# Antibody Fv replacements against streptococcal 30S ribosomal protein S16

Target, 30S ribosomal protein S16 from Streptococcus: MIKLKYLDSYKIERSLAFDNFDEFLLALSGCLTIPDNLKVVSLTYNGKEIPYDGVIGDLYRGMSGLDLAPYQD

Starting Fv, heavy (H:) and light (L:) chains each numbered sequentially: VH: EVQLVESGGGLVQPGGSLRLSCATSGYDDYILNIHWVRQAPGKGLEWVASIIILNSKTNYNQRFKGRFTISLDKSKRTAYLQMNSLRAEDTAVYYCASERSGVFKYWGQGTLVTVSS VL: DIQMTQSPSSLSASVGDRVTITCRASQSIIKNGYDVLHWYQQKPGKAPKVLISYADILESGVPSRFSGSGSGTDFTLTISSLQPEDFATYYCQHGKSPPTTFGQGTKVEIK

Predicted starting complex, target first:
Amino acid sequence: MIKLKYLDSYKIERSLAFDNFDEFLLALSGCLTIPDNLKVVSLTYNGKEIPYDGVIGDLYRGMSGLDLAPYQD
Amino acid sequence: EVQLVESGGGLVQPGGSLRLSCATSGYDDYILNIHWVRQAPGKGLEWVASIIILNSKTNYNQRFKGRFTISLDKSKRTAYLQMNSLRAEDTAVYYCASERSGVFKYWGQGTLVTVSS
Amino acid sequence: DIQMTQSPSSLSASVGDRVTITCRASQSIIKNGYDVLHWYQQKPGKAPKVLISYADILESGVPSRFSGSGSGTDFTLTISSLQPEDFATYYCQHGKSPPTTFGQGTKVEIK
């Protein structure tokens, strides 16, 4: 379970969830269809925080090479 | 810097075939979706097809009814548009474009396809 | 399929004029709370260049005289003071879902 929290254009926290990491990467490739400049608040994989400081538009680059071993249990 | 370069355009007779190439470079593995968009002389933009790099899933404009096929060679970082059974109305500049979050952010300069007898 | 209709098809204007171009979608193009409507500029012999994303977000490097507005199905691109380099064709496009479509274009010419 991946959970992505971001601030929308009105500074309200929004949350999206994905069943697995492949589904998450696929969504980042175009299925989100939200502005690239929205600030990411938090990202968790199976309840464990994945460090990320940035915007939606840079997520794929930050995540595509991520070592998943620390987050899988 | 992200770059897309089309090639393979040219003159072809009606009923003929061409394969267009879209070579991509200058990115840190974040070109996620490749699209073909065409523009007939003096006309507007028309979306043709797309491919998601991650899983190679394709979408097509039904107007072309299976005559055009988009494909991807990940090792060459190149997308292709196979065009078959070409007609005079397929004469256009064909652009490849990189899409992120629904937006066509990077475009090639286009390759001209002319279909005439 | 979602059809995009622009108005006008062409216009003539002078440097310094305020220019307004409209775009209508045949159905709502909202997804995840955002209007997935983008504006492109195309000069002769060149590829299109994105100006505005998500109806009203100015893309990096685009002059502030460009702005977008609207919601749901009705959208507007405004150039507040037309410059010589703004004479081009402008397209709206929805990115909600395949098939993605463009408006027919609006040609802005010097008067």
């Amino acid at each position: 379970m991946i959970k992505l929290k971001y601030l929308d254009s009105y500074k309200i926290e929004r949350s999206l969830a994905f069943d697995n990491f492949d589904e998450f990467l696929l969504a980042l490739s175009g299925c989100l269809t939200i502005p690239d400049n929205l600030k990411v608040v938090s990202l968790t994989y199976n309840g464990k925080e994945i460090p990320y400081d940035g915007v939606i538009g840079d997520l794929y680059r930050g995540m595509s090479g991520l070592d998943l071993a620390p987050y899988q249990d | 810097e992200v770059q897309l370069v089309e090639s393979g355009g040219g003159l072809v007779q009606p009923g003929g075939s061409l394969r267009l190439s879209c070579a991509t470079s200058g990115y840190d593995d974040y070109i996620l979706n490749i699209h073909w968009v065409r523009q007939a002389p003096g006309k507007g933009l028309e979306w043709v097809a797309s491919i998601i790099i991650l899983n190679s899933k394709t979408n097509y404009n039904q107007r072309f009814k299976g005559r055009f096929t988009i494909s991807l060679d990940k090792s060459k970082r190149t997308a292709y548009l196979q065009m078959n059974s070409l007609r005079a109305e397929d004469t256009a500049v064909y652009y490849c474009a990189s899409e992120r979050s629904g937006v066509f952010k990077y475009w090639g300069q286009g390759t001209l396809v002319t279909v005439s007898s | 399929d979602i059809q995009m209709t622009q108005s006008p098809s062409s216009l003539s204007a002078s440097v310094g004029d305020r220019v307004t171009i409209t775009c209508r979608a045949s159905q709502s193009i909202i997804k995840n709370g955002y209007d997935v409507l983008h504006w492109y500029q195309q000069k002769p012999g060149k590829a299109p260049k994105v100006l505005i994303s998500y109806a009203d977000i100015l893309e990096s490097g685009v002059p502030s005289r460009f702005s977008g507005s609207g919601s749901g199905t009705d959208f507007t691109l405004t150039i507040s003071s037309l410059q010589p380099e703004d004479f081009a064709t402008y397209y709206c496009q929805h990115g909600k879902s395949p098939p993605t479509t463009f408006g027919q274009g609006t040609k802005v010419e010097i008067k």

All structures and binding effects here come from computational prediction, not from laboratory tests.

## Step 1: L:V36L + L:Y54H

L:V36 grazes target T33 (target residues carry no prefix). L:Y54 packs on T33, I34 and P35 and hydrogen-bonds to the I34 backbone. The variant's predicted binding parallels that of the parent, the best design so far, which is retained. L:L36 packs on T33, while L:H54 keeps P35 and bonds to the T33 backbone instead. Small gains and losses may cancel.

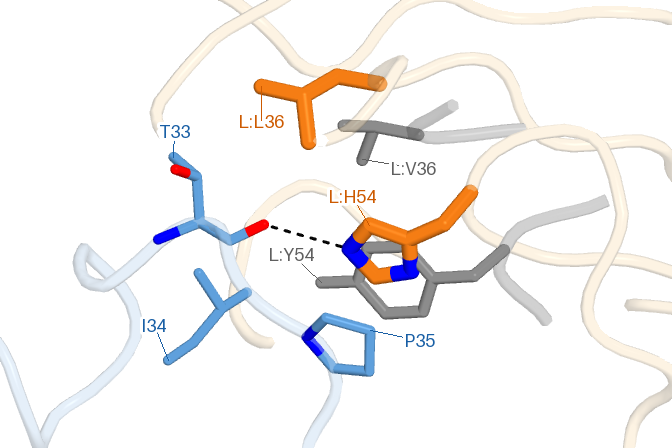
L:Y54H and L:V36L beside T33, I34 and P35, with old side chains gray, new ones orange and target residues blue. Dashes in these pictures mark polar contacts in a single prediction; the text counts only contacts that most of the models share.

## Step 2: H:L32R

H:L32 packs on S29 and Y60. The variant behaves as an improved binder in the prediction and becomes the parent. H:R32 keeps both contacts and adds hydrogen bonds to the L28 and G57 backbones. Elsewhere, H:R100 gains salt bridges with D36 and D58, and H:S101 bonds to the I34 backbone. Arginine probably suits this site because its stem packs like leucine while its tip reaches backbone carbonyls.

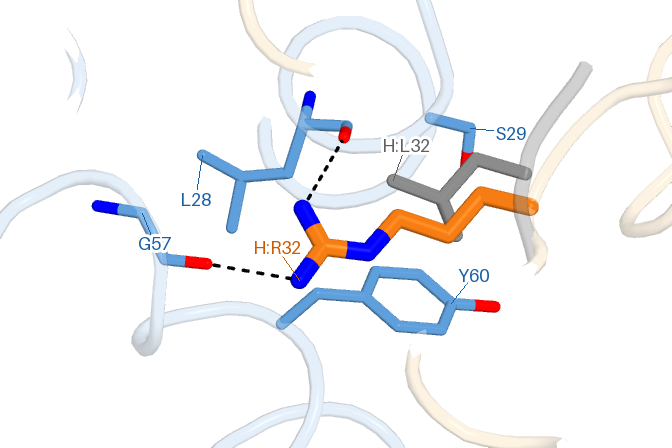
H:L32R with target L28, S29, G57 and Y60.

## Step 3: L:Y54W + L:K96H

L:Y54 lies against T33 through P35, and L:K96 only brushes T33. In a word, the prediction is neutral, and the parent stays. L:W54 covers the same three residues without the backbone hydrogen bond, and L:H96 remains marginal. Aromatic packing may matter more here than the tyrosine hydroxyl.

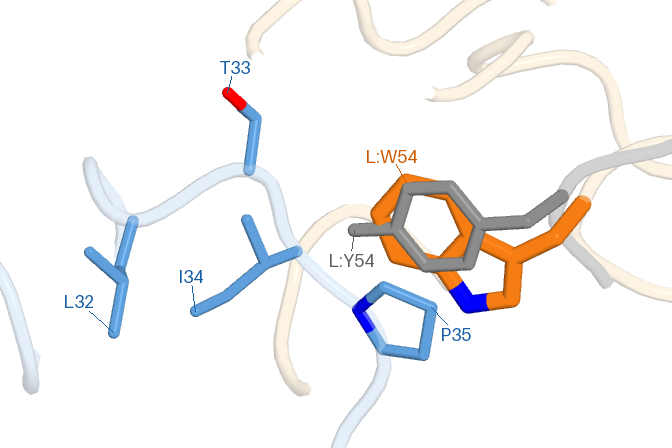
L:Y54W with target L32, T33, I34 and P35.

## Step 4: L:N32D

L:N32 hydrogen-bonds to T33 and packs on I34. With L:N32D, modelled binding comes out about equal to the parent's, so it is not adopted. L:D32 hardly reaches T33, and L:Y34 loses its bond to the S9 backbone. These contacts apparently contribute little.

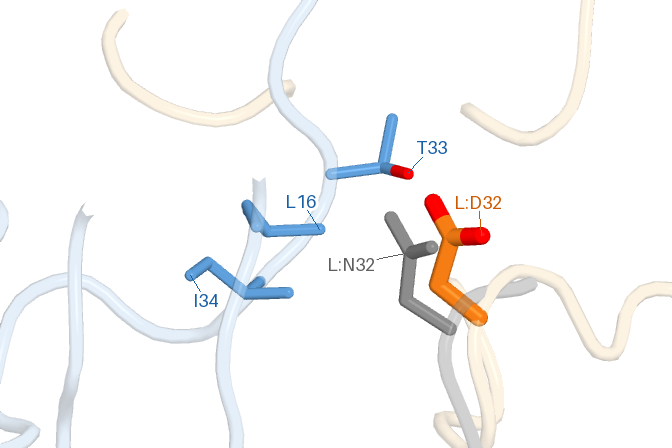
L:N32D with target L16, T33 and I34.

## Step 5: H:S101H

H:S101 hydrogen-bonds to the I34 backbone. The modelled variant looks like neither a better nor a worse binder, and serine stays. H:H101 trades that bond for packing on D36 and I56, while H:R100 loses its D36 salt bridge. The added packing may offset the lost polar contacts.

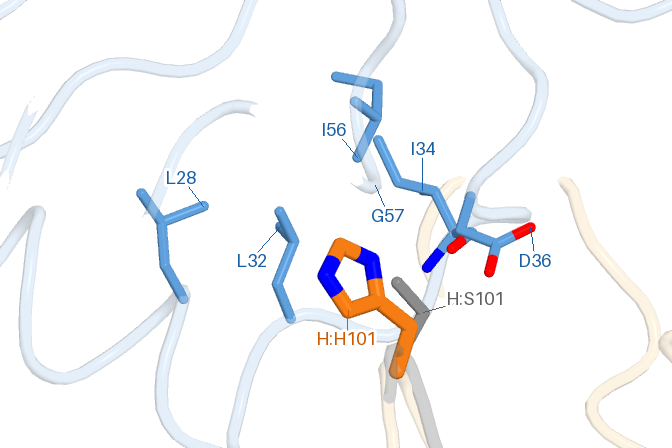
H:S101H among target L32, I34, D36 and I56.

## Step 6: H:S101T + L:K31A

H:S101 still bonds to the I34 backbone, and L:K31 packs on T33. This variant outperforms the parent in predicted binding, and both replacements carry forward. H:T101 keeps the bond and adds packing on L32 and D36, while L:A31 still meets T33. Threonine's extra methyl group is a plausible cause, but neither replacement is tested alone.

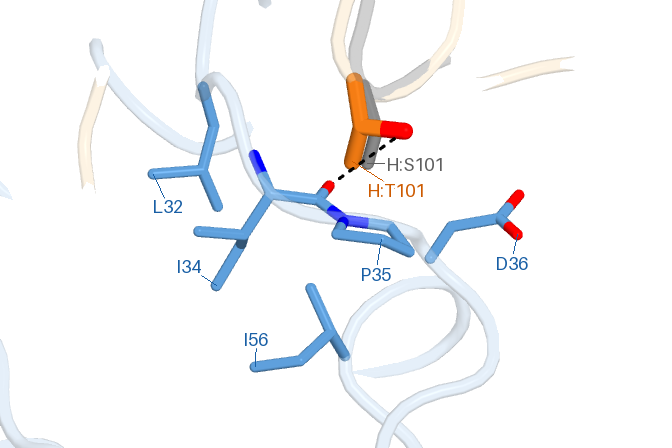
H:S101T among target L32, I34, P35, D36 and I56.

## Step 7: H:E99G + L:A31S

H:E99 packs on G30 and bonds to the C31 backbone, and L:A31 rests on T33. The variant behaves in the model as a binder equivalent to the parent, which stands. H:G99 makes no lasting contact, and H:T101 loses its I34 bond, but L:S31 adds a hydrogen bond to T33. Either the changes balance or neither matters much.

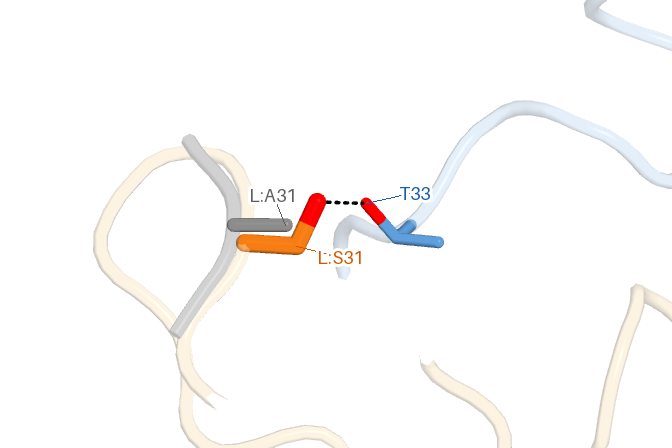
L:A31S next to target T33.

## Step 8: L:Y34F

L:Y34 bonds to the S9 backbone and packs on I34, P35 and L38. The computed verdict, in a word, is neutral, so tyrosine remains. L:F34 lacks the hydrogen bond but keeps the packing and extends it to Y6 and D8. The ring seems sufficient on this largely hydrophobic patch.

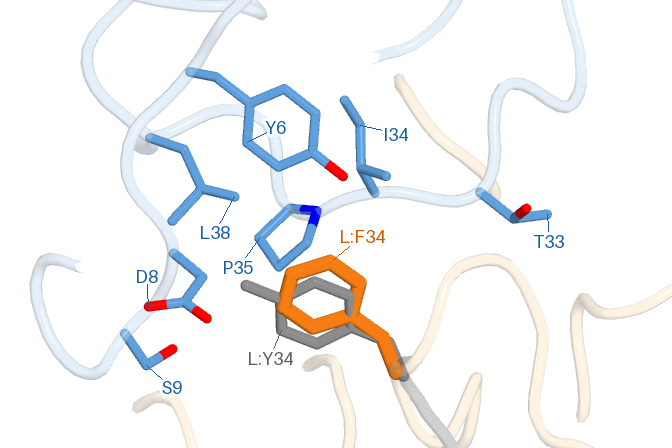
L:Y34F with target Y6, D8, S9, I34, P35 and L38.

## Step 9: H:Y30H + H:N33H

H:Y30 skims R61, and H:N33 hydrogen-bonds to the S29 backbone. Predicted binding comes out far weaker than the parent's, and the pair is dropped. H:H30 loses contact, while H:H33 keeps the S29 bond and packs on G30. H:D29 now sits near the like-charged D58, and H:T101 loses its I34 bond. Charge repulsion or crowding at H:33 could be responsible, though the replacements cannot be separated.

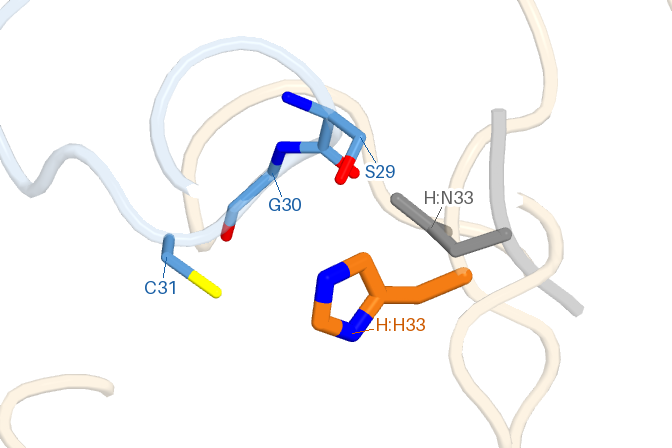
H:N33H with target S29, G30 and C31.

## Step 10: H:N33Y + H:T101G

H:N33 bonds to the S29 backbone, while H:T101 packs on L32 and D36 and bonds to the I34 backbone. The variant looks like a worse binder in the prediction and is discarded. H:Y33 packs on G30 without the hydrogen bond, and H:G101 only grazes G30, L32 and T33. Either loss could matter, and glycine may also loosen the CDR-H3 loop.

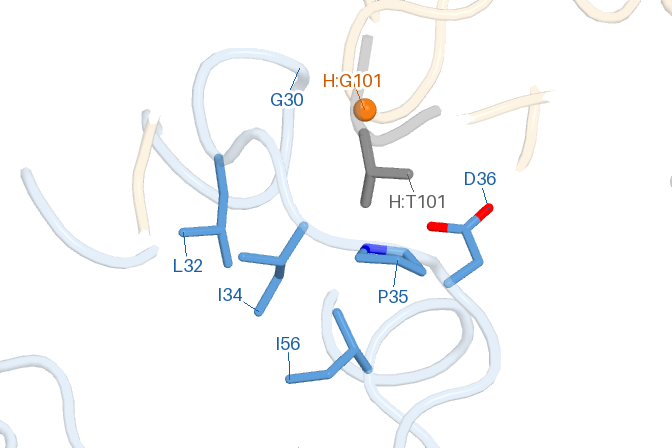
H:T101G with target G30, L32, I34 and D36.

## Step 11: L:Y54V

L:Y54 spans T33 through P35 and bonds to the I34 backbone. The variant's predicted binding falls far short of the parent's, so tyrosine stays. L:V54 scarcely reaches P35, H:R100 loses G57 and D58, and H:T101 loses its I34 bond. This lone replacement shows that the position matters, probably because valine is too short to cover the loop as a ring does.

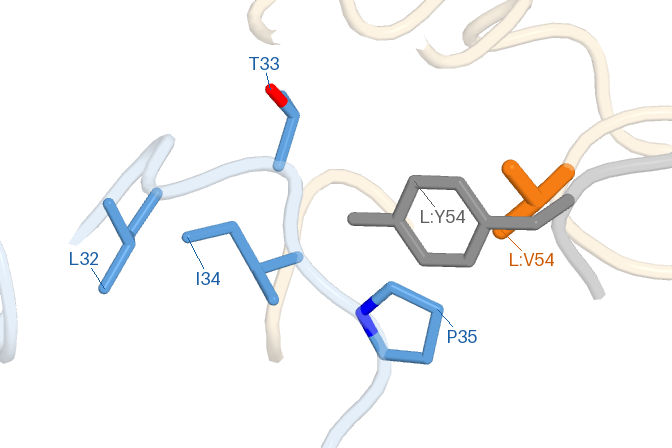
L:Y54V with target L32, T33, I34 and P35.

## Step 12: H:D29T + H:I52V

H:D29 packs on R61, and H:I52 on S29. The variant behaves as a compromised binder in the model and is set aside. H:T29 still meets R61, but H:V52 only brushes L26 and S29, and H:R100 loses its G57 hydrogen bond and D58 salt bridge. Thinner packing at H:52 or the removal of a negative charge near R61 may explain the decline.

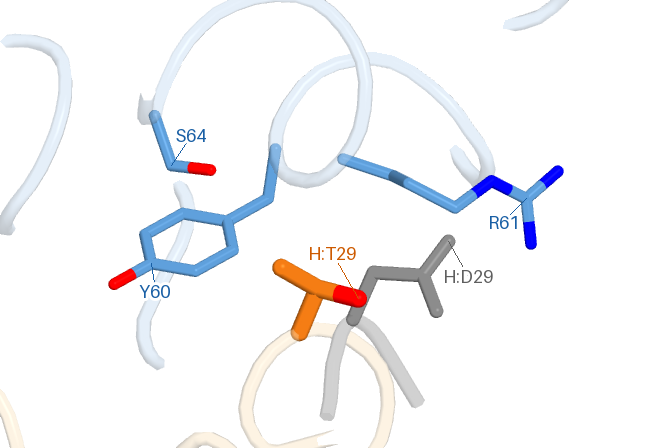
H:D29T with target Y60, R61 and S64.

## Step 13: H:T101L + L:I57L

H:T101 contacts L32, D36 and the I34 backbone, and L:I57 packs on P35. One word for the predicted effect is neutral, and the parent is unchanged. H:L101 gives up the hydrogen bond but reaches I56, and L:L57 keeps P35. H:R100 loses its D36 salt bridge. As with histidine at H:101, packing appears to compensate.

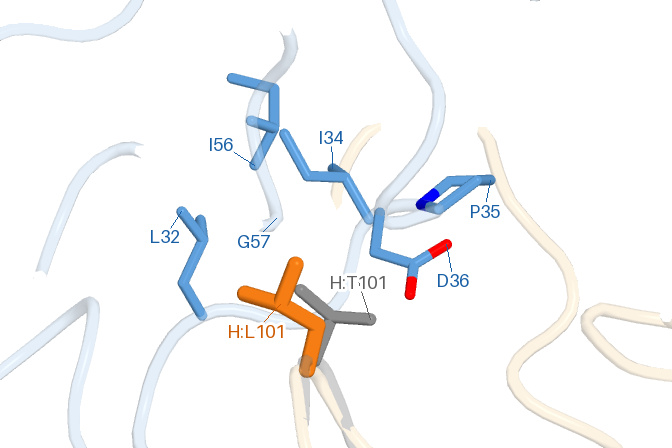
H:T101L among target L32, I34, D36 and I56.

## Step 14: H:Y30N + L:Y54S

H:Y30 lightly touches R61, and L:Y54 covers T33 through P35. With this pair, computed binding comes out weaker than the parent's, and neither is kept. H:N30 has no stable contact, and L:S54 barely reaches P35. H:R100 and H:T101 lose the same contacts as with L:Y54V, which points to the missing ring, although H:Y30N may contribute.

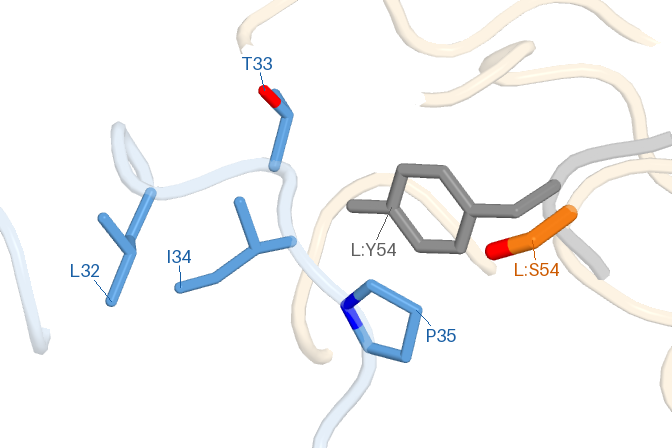
L:Y54S with target L32, T33, I34 and P35.

## Step 15: H:L54R

H:L54 packs on L25. In the prediction the variant looks no better and no worse than the parent, so leucine stays. H:R54 packs on L25 and L26 and forms a salt bridge with D22. That bridge may be too exposed to water to add much.

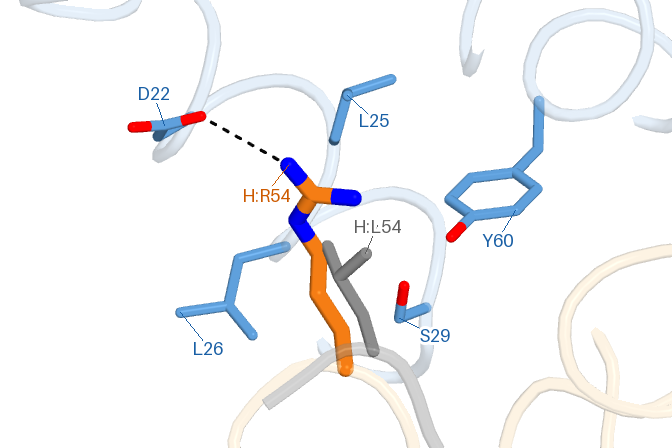
H:L54R with target D22, L25, L26 and S29.

## Step 16: H:G102S + H:K105Y

H:G102 just touches L32, and H:K105 forms a salt bridge with D36. The variant outperforms the parent in modelled binding and replaces it. H:S102 makes a backbone-to-backbone hydrogen bond with L32, while H:Y105 only grazes D36. L:Y54 also bonds to the L32 backbone, and L:P98 packs on C31. H:R100 loses its bonds to G57 and D58, and H:T101 its bond to I34. A closer fit around C31 and L32 may outweigh these losses, but the credit cannot be divided between the replacements.

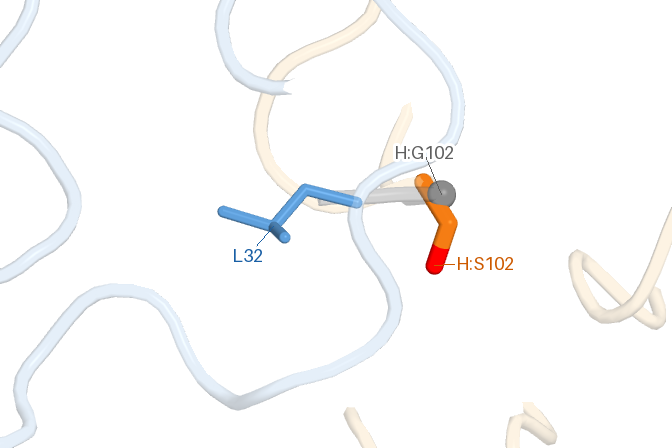
H:G102S next to target L32.

## Step 17: H:I52M + L:Y54R

H:I52 packs on S29. L:Y54 packs on T33 through P35 and now bonds to the L32 and I34 backbones. The variant is predicted to behave as a severely compromised binder and is rejected. H:M52 keeps S29 and adds L26. L:R54 holds only P35 and a T33 backbone bond, and both H:S102's bond to L32 and H:T101's bond to D36 disappear. Histidine made the same contacts as L:R54 without a penalty in step 1, so ring shape may be what counts, though H:I52M could share the blame.

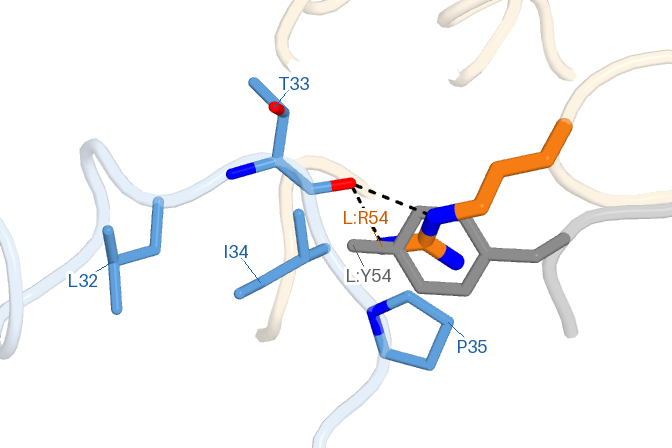
L:Y54R with target L32, T33, I34 and P35.

## Step 18: H:I31V

H:I31 has no persistent contact with the target. The prediction is, in a word, neutral, and the parent is kept. H:V31 makes no steady contact either, so the lost methyl group probably goes unnoticed.

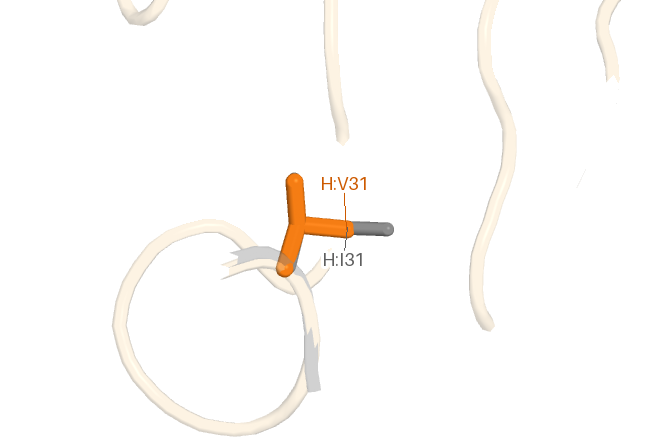
H:I31V, with no target residue near enough to draw.

## The final design and the target's preferences

The best design is the step 16 variant, carrying H:L32R + H:S101T + H:G102S + H:K105Y + L:K31A. It is predicted to bind far better than the starting Fv, with a confidently modelled interface.

Final sequence: VH: EVQLVESGGGLVQPGGSLRLSCATSGYDDYIRNIHWVRQAPGKGLEWVASIIILNSKTNYNQRFKGRFTISLDKSKRTAYLQMNSLRAEDTAVYYCASERTSVFYYWGQGTLVTVSS VL: DIQMTQSPSSLSASVGDRVTITCRASQSIIANGYDVLHWYQQKPGKAPKVLISYADILESGVPSRFSGSGSGTDFTLTISSLQPEDFATYYCQHGKSPPTTFGQGTKVEIK

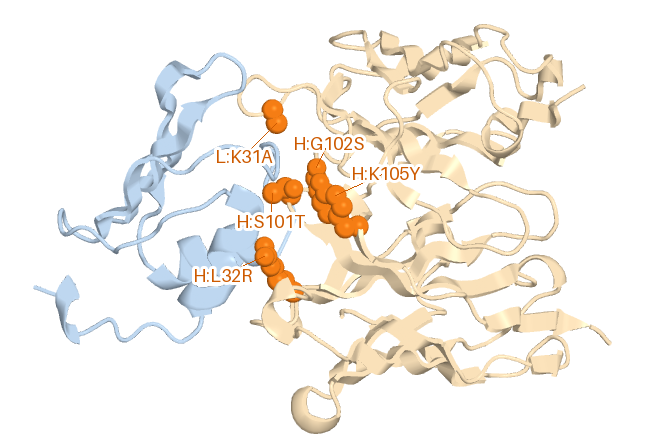
The final complex, with the target pale blue, the binder pale orange and side chains that differ from the start as orange spheres.

The predictions favor a binder that covers the target's G30 to D36 loop and hydrogen-bonds to its backbone. L:54 needs an aromatic ring against T33 through P35. Tyrosine serves, and tryptophan and histidine are tolerated in the pairs tried. At L:34, tyrosine or phenylalanine covers I34, P35 and L38.

On the neighboring helices, the predictions favor arginine at H:32, which packs on S29 and Y60 and bonds to the L28 and G57 backbones. In CDR-H3 they favor threonine at H:101 and serine at H:102, each introduced with a partner replacement, L:K31A and H:K105Y respectively.

Small or non-aromatic side chains at L:54 are the clearest thing to avoid. Rings at H:33, glycine at H:101 and replacements of H:D29, H:Y30 or H:I52 also warrant caution, though they appear only in pairs. Salt bridges are a poor guide here: adding one to D22 brings no predicted gain, and the best design gives up one to D58 and one to D36.